# A helical minibinder against H/ACA ribonucleoprotein complex subunit 2

A leucine stands almost at the C-terminus of Rhizopus H/ACA ribonucleoprotein complex subunit 2, a greasy side chain straight after a charged run of aspartate, glutamate and lysine. It marks one side of our site, which also takes in an acidic helical face and a loop near the N-terminus.

The target sequence: MPKESKKEKKSKKSESSEVLRFQSPIAHPLADDKLAKKVFKTVKKASKVKHVRRGVKEVAKALRKGEKGLVVIAGDISPLDVISHMPVLCEDNNVPYIFVPSKEQLGEASSTKRPTSVTMIVLGGKNKDTKAAEDYKELYDECYAQAKDLDEKLVY

The starting binder, 82 residues long: DDIYEIYVRLFERRVKKVRRKFRETKDKEYPRNALIILRRIYREAKRRAREDKKASKKERKRRKKYIKQMKEYIEIVEKLLQ

Here is the predicted structure of the unmutated complex.
């Protein structure tokens, strides 16, 4: 069922209980609700064992150093300039990326109370700790594969 | 960094991928899906350029060049559907 018809119907009735969240025009691929929940869970588990890089500066540095993983970008960041270079940087380094709808949920998943624009899961962390990664590895592999598949199919 | 230059790099990558996929499969869904993405970014780039009242004349000229490149990429993909 298309989101536009639901939004249009609710606007016509003056109902304000569900407001569609702004998403950047570059937010592609964007995780649907099911995938976004899986991504947030994976980030949360990886964050608990310190296998994440948080923030644009840290993630850009990790990518330039050749670290591999999955980059998660908030699709509701304003101004857009904050994250606009992330997709190009990820693609140049052959690292898959995916947009999620909420910077607040990404922040919560990344173990912070502040909104977070970008988080990178680095599988095994800096020291390639595969034992610590066991708790999130299956979820990580699923999210990784789906992010790559969405990009290959050019799906919204 | 220049956001318009970033958009052109994204366009270049998308067009190369869709041309390859279309050549390999002859499936018109690849260029159709690509156009949805490219047109959204193109419209946003034009809107952003018009709304930036503080841009210098030199900067506006440079942005028009990048936006023209985006349009040219869109036209390449549109030809795949013809």
């Amino acid at each position: 069922m298309p989101k536009e018809s639901k939004k249009e119907k609710k606007s016509k009735k003056s109902e304000s209980s569900e407001v569609l969240r702004f998403q950047s025009p570059i937010a592609h691929p964007l995780a649907d609700d099911k995938l976004a929940k899986k991504v947030f869970k994976t980030v949360k588990k990886a964050s608990k064992v310190k296998h994440v890089r948080r923030g644009v500066k840290e993630v850009a540095k990790a990518l330039r150093k050749g670290e591999k993983g999955l980059v998660v970008i908030a699709g509701d960041i304003s101004p857009l300039d904050v994250i606009s270079h992330m997709p190009v940087l990820c693609e140049d380094n052959n690292v898959p990326y995916i947009f999620v709808p909420s910077k607040e949920q990404l922040g919560e998943a990344s173990s912070t109370k502040r909104p977070t624009s970008v988080t990178m899961i680095v599988l095994g962390g800096k020291n390639k700790d595969t034992k610590a990664a066991e708790d999130y590895k299956e979820l990580y592999d699923e999210c990784y594969a789906q992010a790559k598949d969405l990009d290959e199919k050019l799906v919204y | 960094d220049d956001i318009y230059e970033i958009y052109v790099r994204l366009f270049e990558r998308r067009v190369k991928k869709v041309r390859r996929k279309f050549r390999e499969t002859k499936d018109k869904e690849y260029p159709r899906n690509a156009l949805i993405i490219l047109r959204r970014i193109y419209r946003e780039a034009k809107r952003r350029a018009r709304e930036d009242k503080k841009a210098s004349k030199k900067e506006r000229k440079r942005r028009k060049k990048y936006i023209k490149q985006m349009k040219e990429y869109i036209e390449i993909v549109e030809k795949l559907l013809q």

All structures and outcomes here come from computer prediction, and none has been checked by experiment. Each step makes substitutions in the current lead, initially the starting binder, and is judged against it.

## Helix 1 and the target's Leu80–Asp92 stretch

Step 1 is I3M/R13D. Binder Ile3 rests on target Leu80 and Ser84, while Arg13 forms salt bridges with target Glu91 and Asp92. The variant underperforms in silico and cannot be placed reliably. An aspartate facing two carboxylates is the likely trouble, though Met3 may contribute.

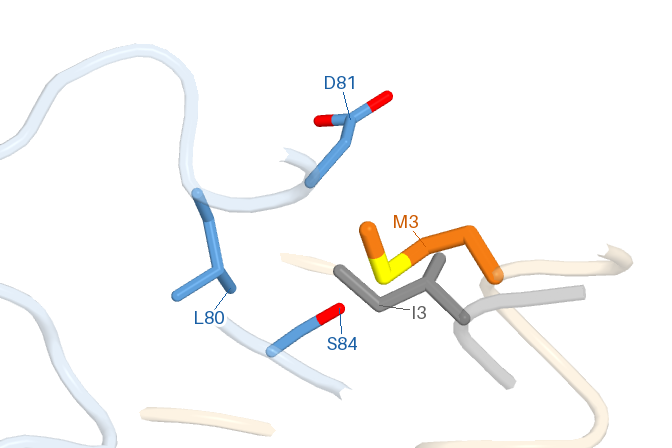
I3M beside target Leu80, Asp81 and Ser84, with the old side chain gray, the new one orange and the target's residues blue. These views use one predicted model apiece and draw its polar contacts as dashes; the text goes by what most predictions agree on, which may be fewer bonds.

Step 2, I3F/K21P, revisits Ile3 and replaces Lys21, which pairs with target Glu152. It is predicted to impair binding. Phe3 reaches only Leu80, and Pro21 makes no lasting contact. Proline lacks the amide hydrogen a helix needs, so it may distort helix 1.

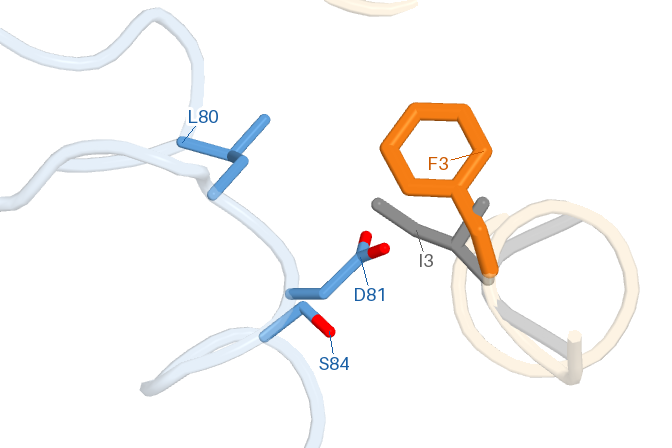
I3F with target Leu80, Asp81 and Ser84.

Step 3, R13K/N33A, changes the arginine bridging target Glu91 and Asp92 and the helix 2 asparagine lying against target Leu154. The score is essentially unchanged. Lys13 keeps the Asp92 bridge, binder Lys17 picks up Glu91, and Ala33 only grazes Leu154. Positive charge at 13 seems to matter more than which residue supplies it.

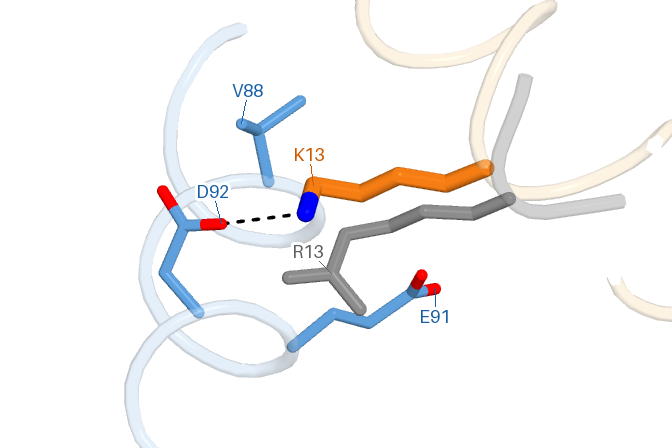
R13K with target Val88, Glu91 and Asp92.

## Around the target's C-terminal helix

In step 4, N33G/A34Y/I36A, Asn33 starts out against target Leu154, Ala34 brushes the same leucine, and Ile36 has no regular partner. This variant is inferior by the score, with an uncertain binding mode. Glycine could loosen helix 2, or tyrosine could crowd the space an alanine occupied.

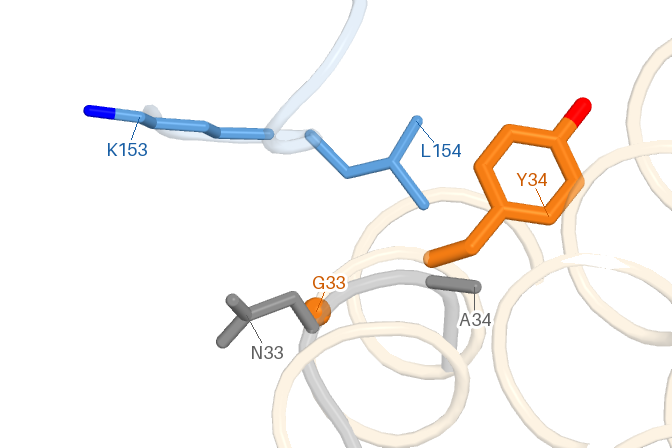
N33G/A34Y laid onto the current lead's pose, near target Lys153 and Leu154.

Step 5 is I6S/R14T/A34H. Binder Ile6 covers target Ser84 and His85, Arg14 bridges to Glu91 and hydrogen-bonds to Tyr97, and Ala34 sits by Leu154. Predicted binding is severely impaired, and no dependable pose emerges. Lost nonpolar surface, lost charge and added bulk at 34 are all plausible causes.

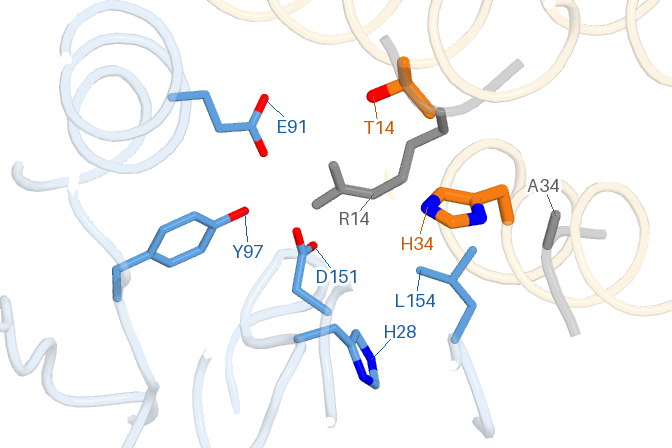
R14T/A34H among target His28, Glu91, Tyr97, Asp151 and Leu154.

Step 6, K21Q/I41M, alters the lysine paired with target Glu152 and the isoleucine seated on target Pro25 and Ile26. It performs about level with the current lead in silico. Gln21 hydrogen-bonds to the Glu152 backbone, and Met41 only skims the loop. The salt bridge from 21 appears dispensable.

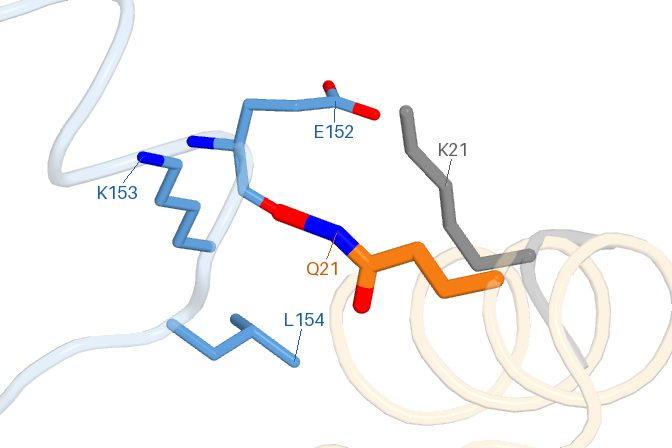
K21Q with target Glu152, Lys153 and Leu154.

Step 7 combines L10F/K21Y, at the leucine lying on target Val88 and again at the partner of Glu152. The pair underperforms in silico, and its placement is unresolved. Either ring could be responsible; Phe10 may be too large for the middle of the interface.

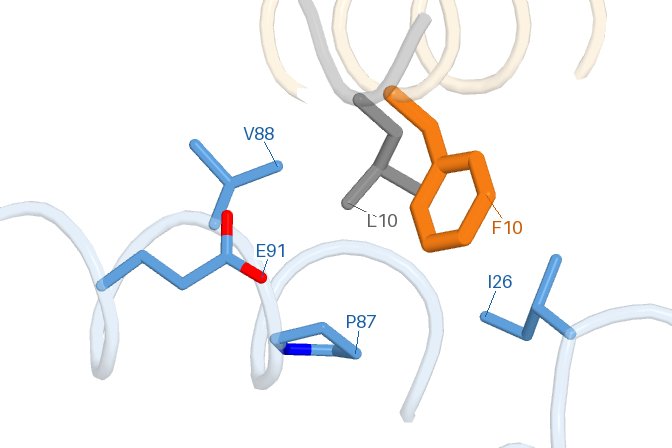
L10F with target Ile26, Pro87, Val88 and Glu91.

## The charged middle of the interface

Step 8 makes R14K alone, where arginine engages target Glu91 and Tyr97. Predicted binding hardly moves. Lys14 hydrogen-bonds to target His28 instead, and binder Lys17 takes over Glu91, which probably compensates.

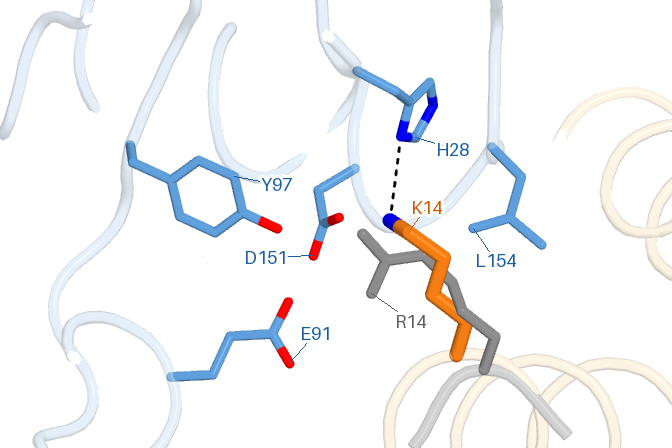
R14K among target His28, Glu91, Tyr97, Asp151 and Leu154.

Step 9, R9W/L10V, changes two binder residues that touch target Val88, with Arg9 also bridging to Asp92. The result is inferior by the score and has no trustworthy pose. Tryptophan puts a bulky neutral ring beside an acid, while valine shortens the reach of 10 and suits helices less well; either might hurt.

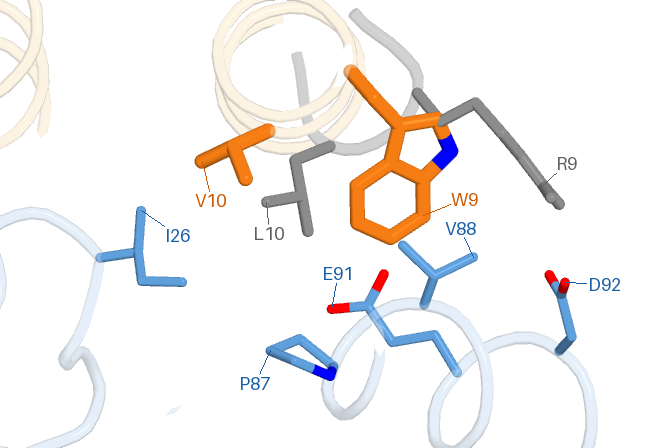
R9W/L10V with target Ile26, Pro87, Val88, Glu91 and Asp92.

Step 10 is R9K/R14K, replacing the arginines that bridge to target Asp92 and Glu91, respectively. It outperforms the starting binder in silico and becomes the current lead. Lys9 stays on Val88 without the bridge. Lys14 hydrogen-bonds to target His28 and Tyr97 and pairs with Asp151, while binder Lys17 replaces Arg13 in bridging to Glu91. Since R14K alone was neutral, the gain needs Lys9, at least in this combination, perhaps because the neighboring cations settle better among the acids.

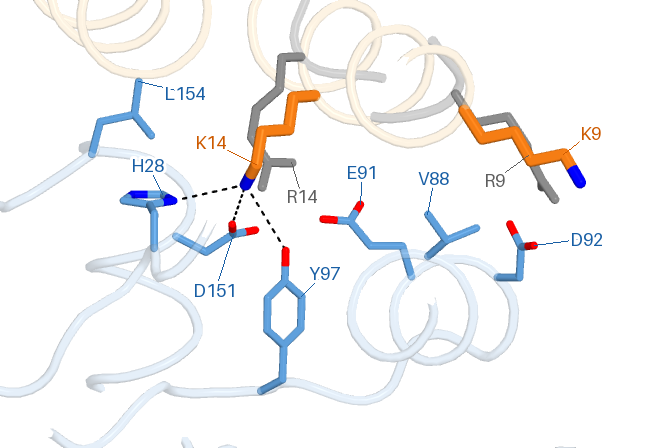
R9K/R14K with target His28, Val88, Glu91, Asp92, Tyr97 and Asp151.

Step 11, R63N, falls on helix 3, at an arginine that does not engage the target. The score stays about where it was, so the lead is kept. Asn63 finds no partner either, as expected away from the interface.

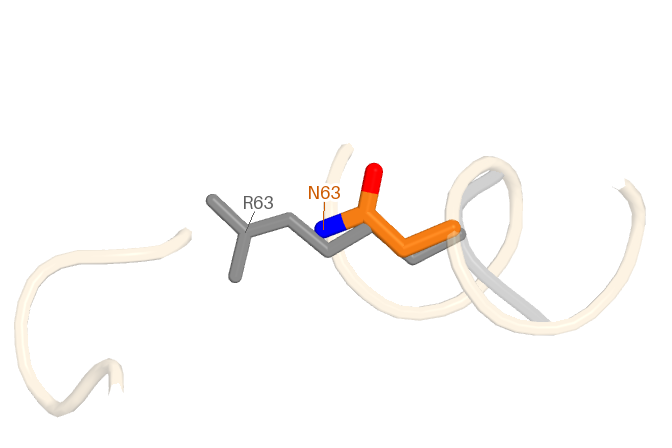
R63N, with no target residue close enough to be drawn.

Step 12 is K14N/Y30R/R48N. Binder Lys14 holds target His28, Tyr97 and Asp151, Tyr30 leans on Glu152 and Lys153, and Arg48 pairs with Asp81. The variant is far inferior by the score, and the complex is no longer modelled with confidence. Removing both salt bridges while bringing a cation near Lys153 could explain this, but the shares cannot be separated.

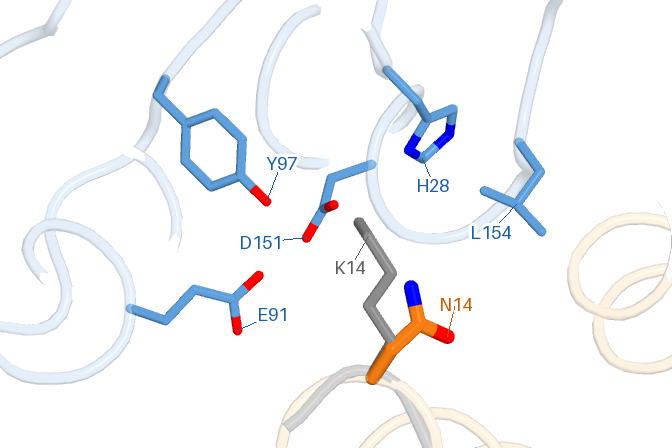
K14N laid onto the current lead's pose, near target His28, Glu91, Tyr97 and Asp151.

## The patch around target Leu80 and Ser84

Step 13, I6A, trims the isoleucine covering target Ser84 and His85. It is predicted to impair binding. Ala6 still touches both, but a methyl group presumably buries too little surface. That fits the serine variant in step 5 as well.

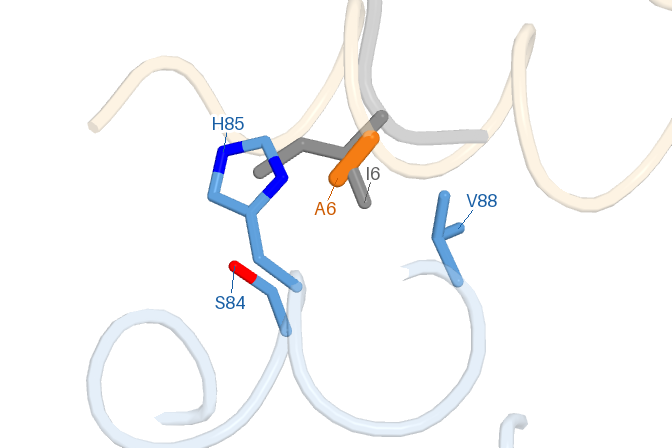
I6A with target Ser84, His85 and Val88.

Step 14, Y7L, replaces a tyrosine that spans target Ile26 and Leu80. The variant is superior by the score and is carried forward. Leu7 keeps only Leu80, so added contacts do not account for the gain. A compact aliphatic side chain may fit this nonpolar spot better than a phenol.

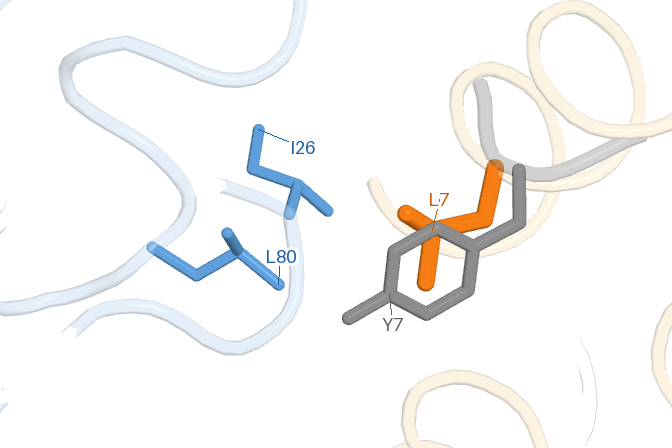
Y7L with target Ile26 and Leu80.

Step 15 is L7M/N33H/I41M. Binder Leu7 sits on target Leu80, Asn33 now just brushes Lys153 and Leu154, and Ile41 rests on Pro25 and Ile26. The trio underperforms in silico. Met7 nearly loses Leu80, His33 only grazes target Leu154 and Tyr156, and Met41 holds the loop. Met41 was tolerated in step 6, so suspicion falls more on 7 and 33.

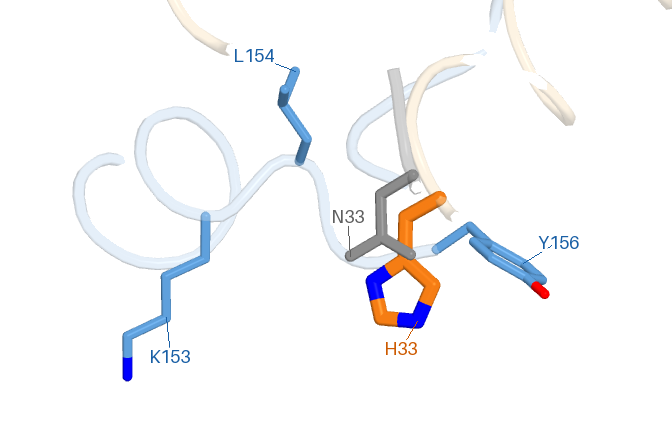
N33H with target Lys153, Leu154 and Tyr156.

## The rim by the target's loop and tail

Step 16, V18G/I36H/R40N, changes Val18 on target Leu154, Ile36 on Tyr156 and Arg40 on Pro25. It is predicted to improve binding and becomes the current lead. Gly18 and His36 have no stable target contacts, Asn40 merely grazes Pro25, and binder Lys21 loses its bridge to Glu152. The contacts do not explain the gain, and no one substitution can claim it.

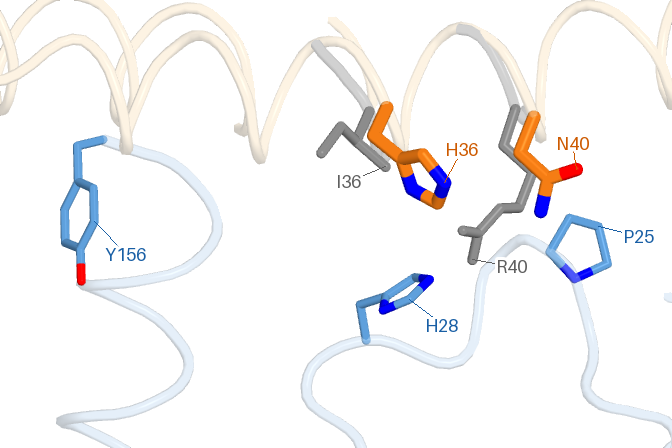
I36H/R40N with target Pro25, His28 and Tyr156.

Step 17 is Y4F/K21Y/K65R. Binder Tyr4 and Lys65 stand clear of the target, and Lys21 now only brushes Glu152. By the score, the variant is inferior. Tyr21 lies against target Lys153, Phe4 and Arg65 remain uninvolved, and binder Leu7 loses Leu80, perhaps reflecting a shift along helix 1.

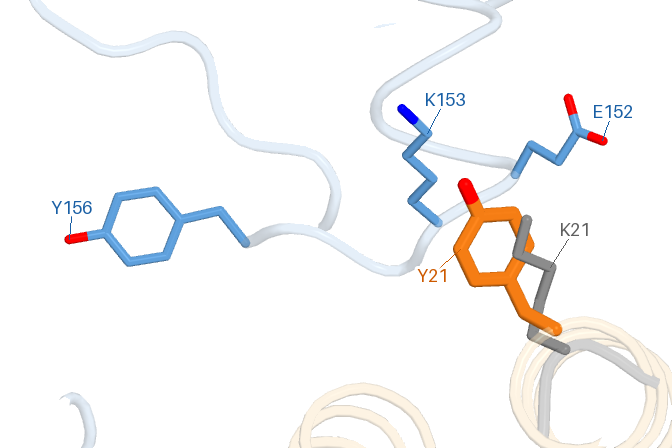
K21Y with target Glu152, Lys153 and Tyr156.

Step 18, K21Y/N40R, alters the residues lightly touching target Glu152 and Pro25. Binding is predicted to be impaired. Tyr21 again meets Lys153, while Arg40 rests on Pro25 and hydrogen-bonds to the backbone of target Gln23. Binder Asn33 loses its hydrogen bond to the Lys153 backbone, which may offset those additions.

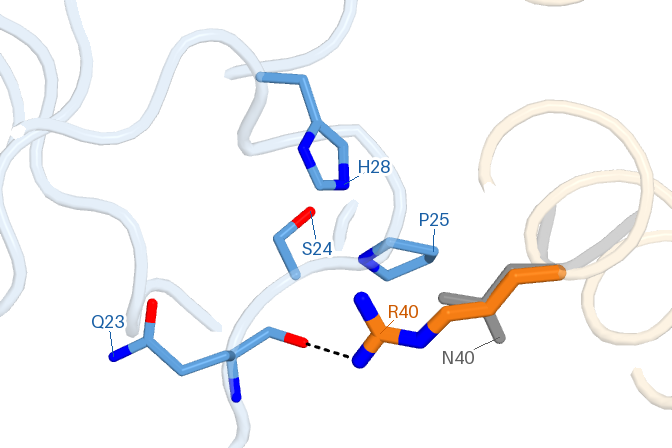
N40R with target Gln23, Ser24, Pro25 and His28.

Step 19, K21Y/K71R, pairs the same change near target Glu152 with one at a helix 3 lysine that has no target partner. It underperforms in silico. Tyr21 lands on Lys153, and Arg71 stays out of contact. Although never tested alone, tyrosine at 21 accompanies a loss every time, so it is the likely liability.

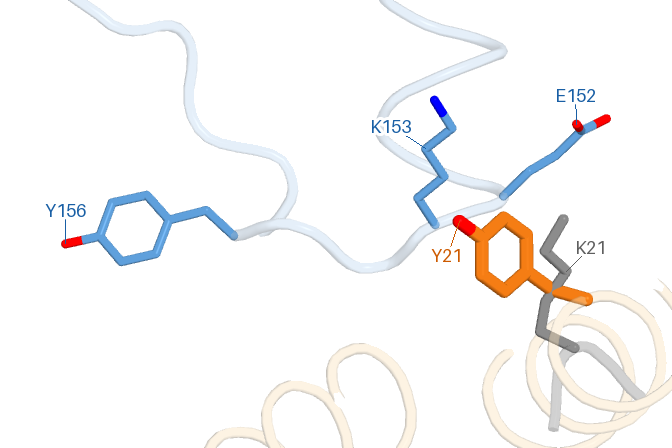
K21Y beside target Glu152, Lys153 and Tyr156.

## The whole interface

The best design overall comes from step 16 and carries Y7L/R9K/R14K/V18G/I36H/R40N. It is far superior to the start by the score, and its interface is predicted with confidence.

Its sequence: DDIYEILVKLFERKVKKGRRKFRETKDKEYPRNALHILRNIYREAKRRAREDKKASKKERKRRKKYIKQMKEYIEIVEKLLQ

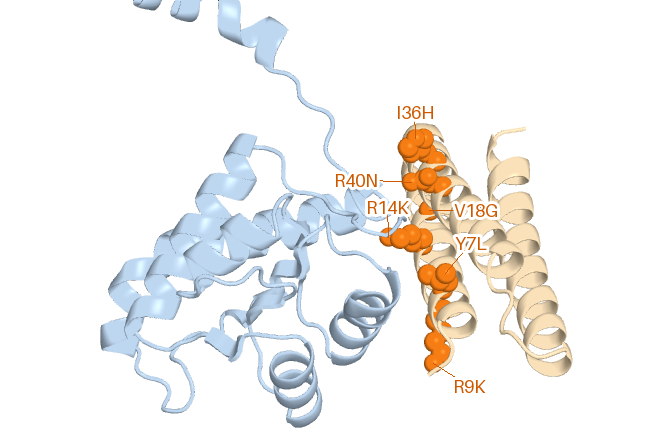
The final complex, with the target pale blue, the binder pale orange and side chains that differ from the start as orange spheres.

The predictions favor aliphatic side chains along binder helix 1: Ile3 and Leu7 on target Leu80, Ile6 over Ser84 and His85, and Leu10, which finally rests on Ile26. Single substitutions support two of these directly, with isoleucine preferred to alanine at 6 and leucine to tyrosine at 7. On helix 2, Ile37 meets target His28, Ile41 covers Pro25 and Ile26, and Tyr30 and Asn33 hold Lys153 and Leu154.

The target's acids appear to want cations: binder Arg13 for Glu91 and Asp92, Lys17 for Glu91 and Asp151, Arg20 for Glu152, and Arg48 for Asp81. Lysines at 9 and 14 are favored together, although Lys14's contacts are not evident in the final model.

The models argue against shrinking position 6 and, less directly because the substitutions came in groups, against an acid at 13, loss of charge at 14, rings at 9, 10 or 34, and proline or tyrosine at 21. Extra contacts at the rim need not improve predicted binding.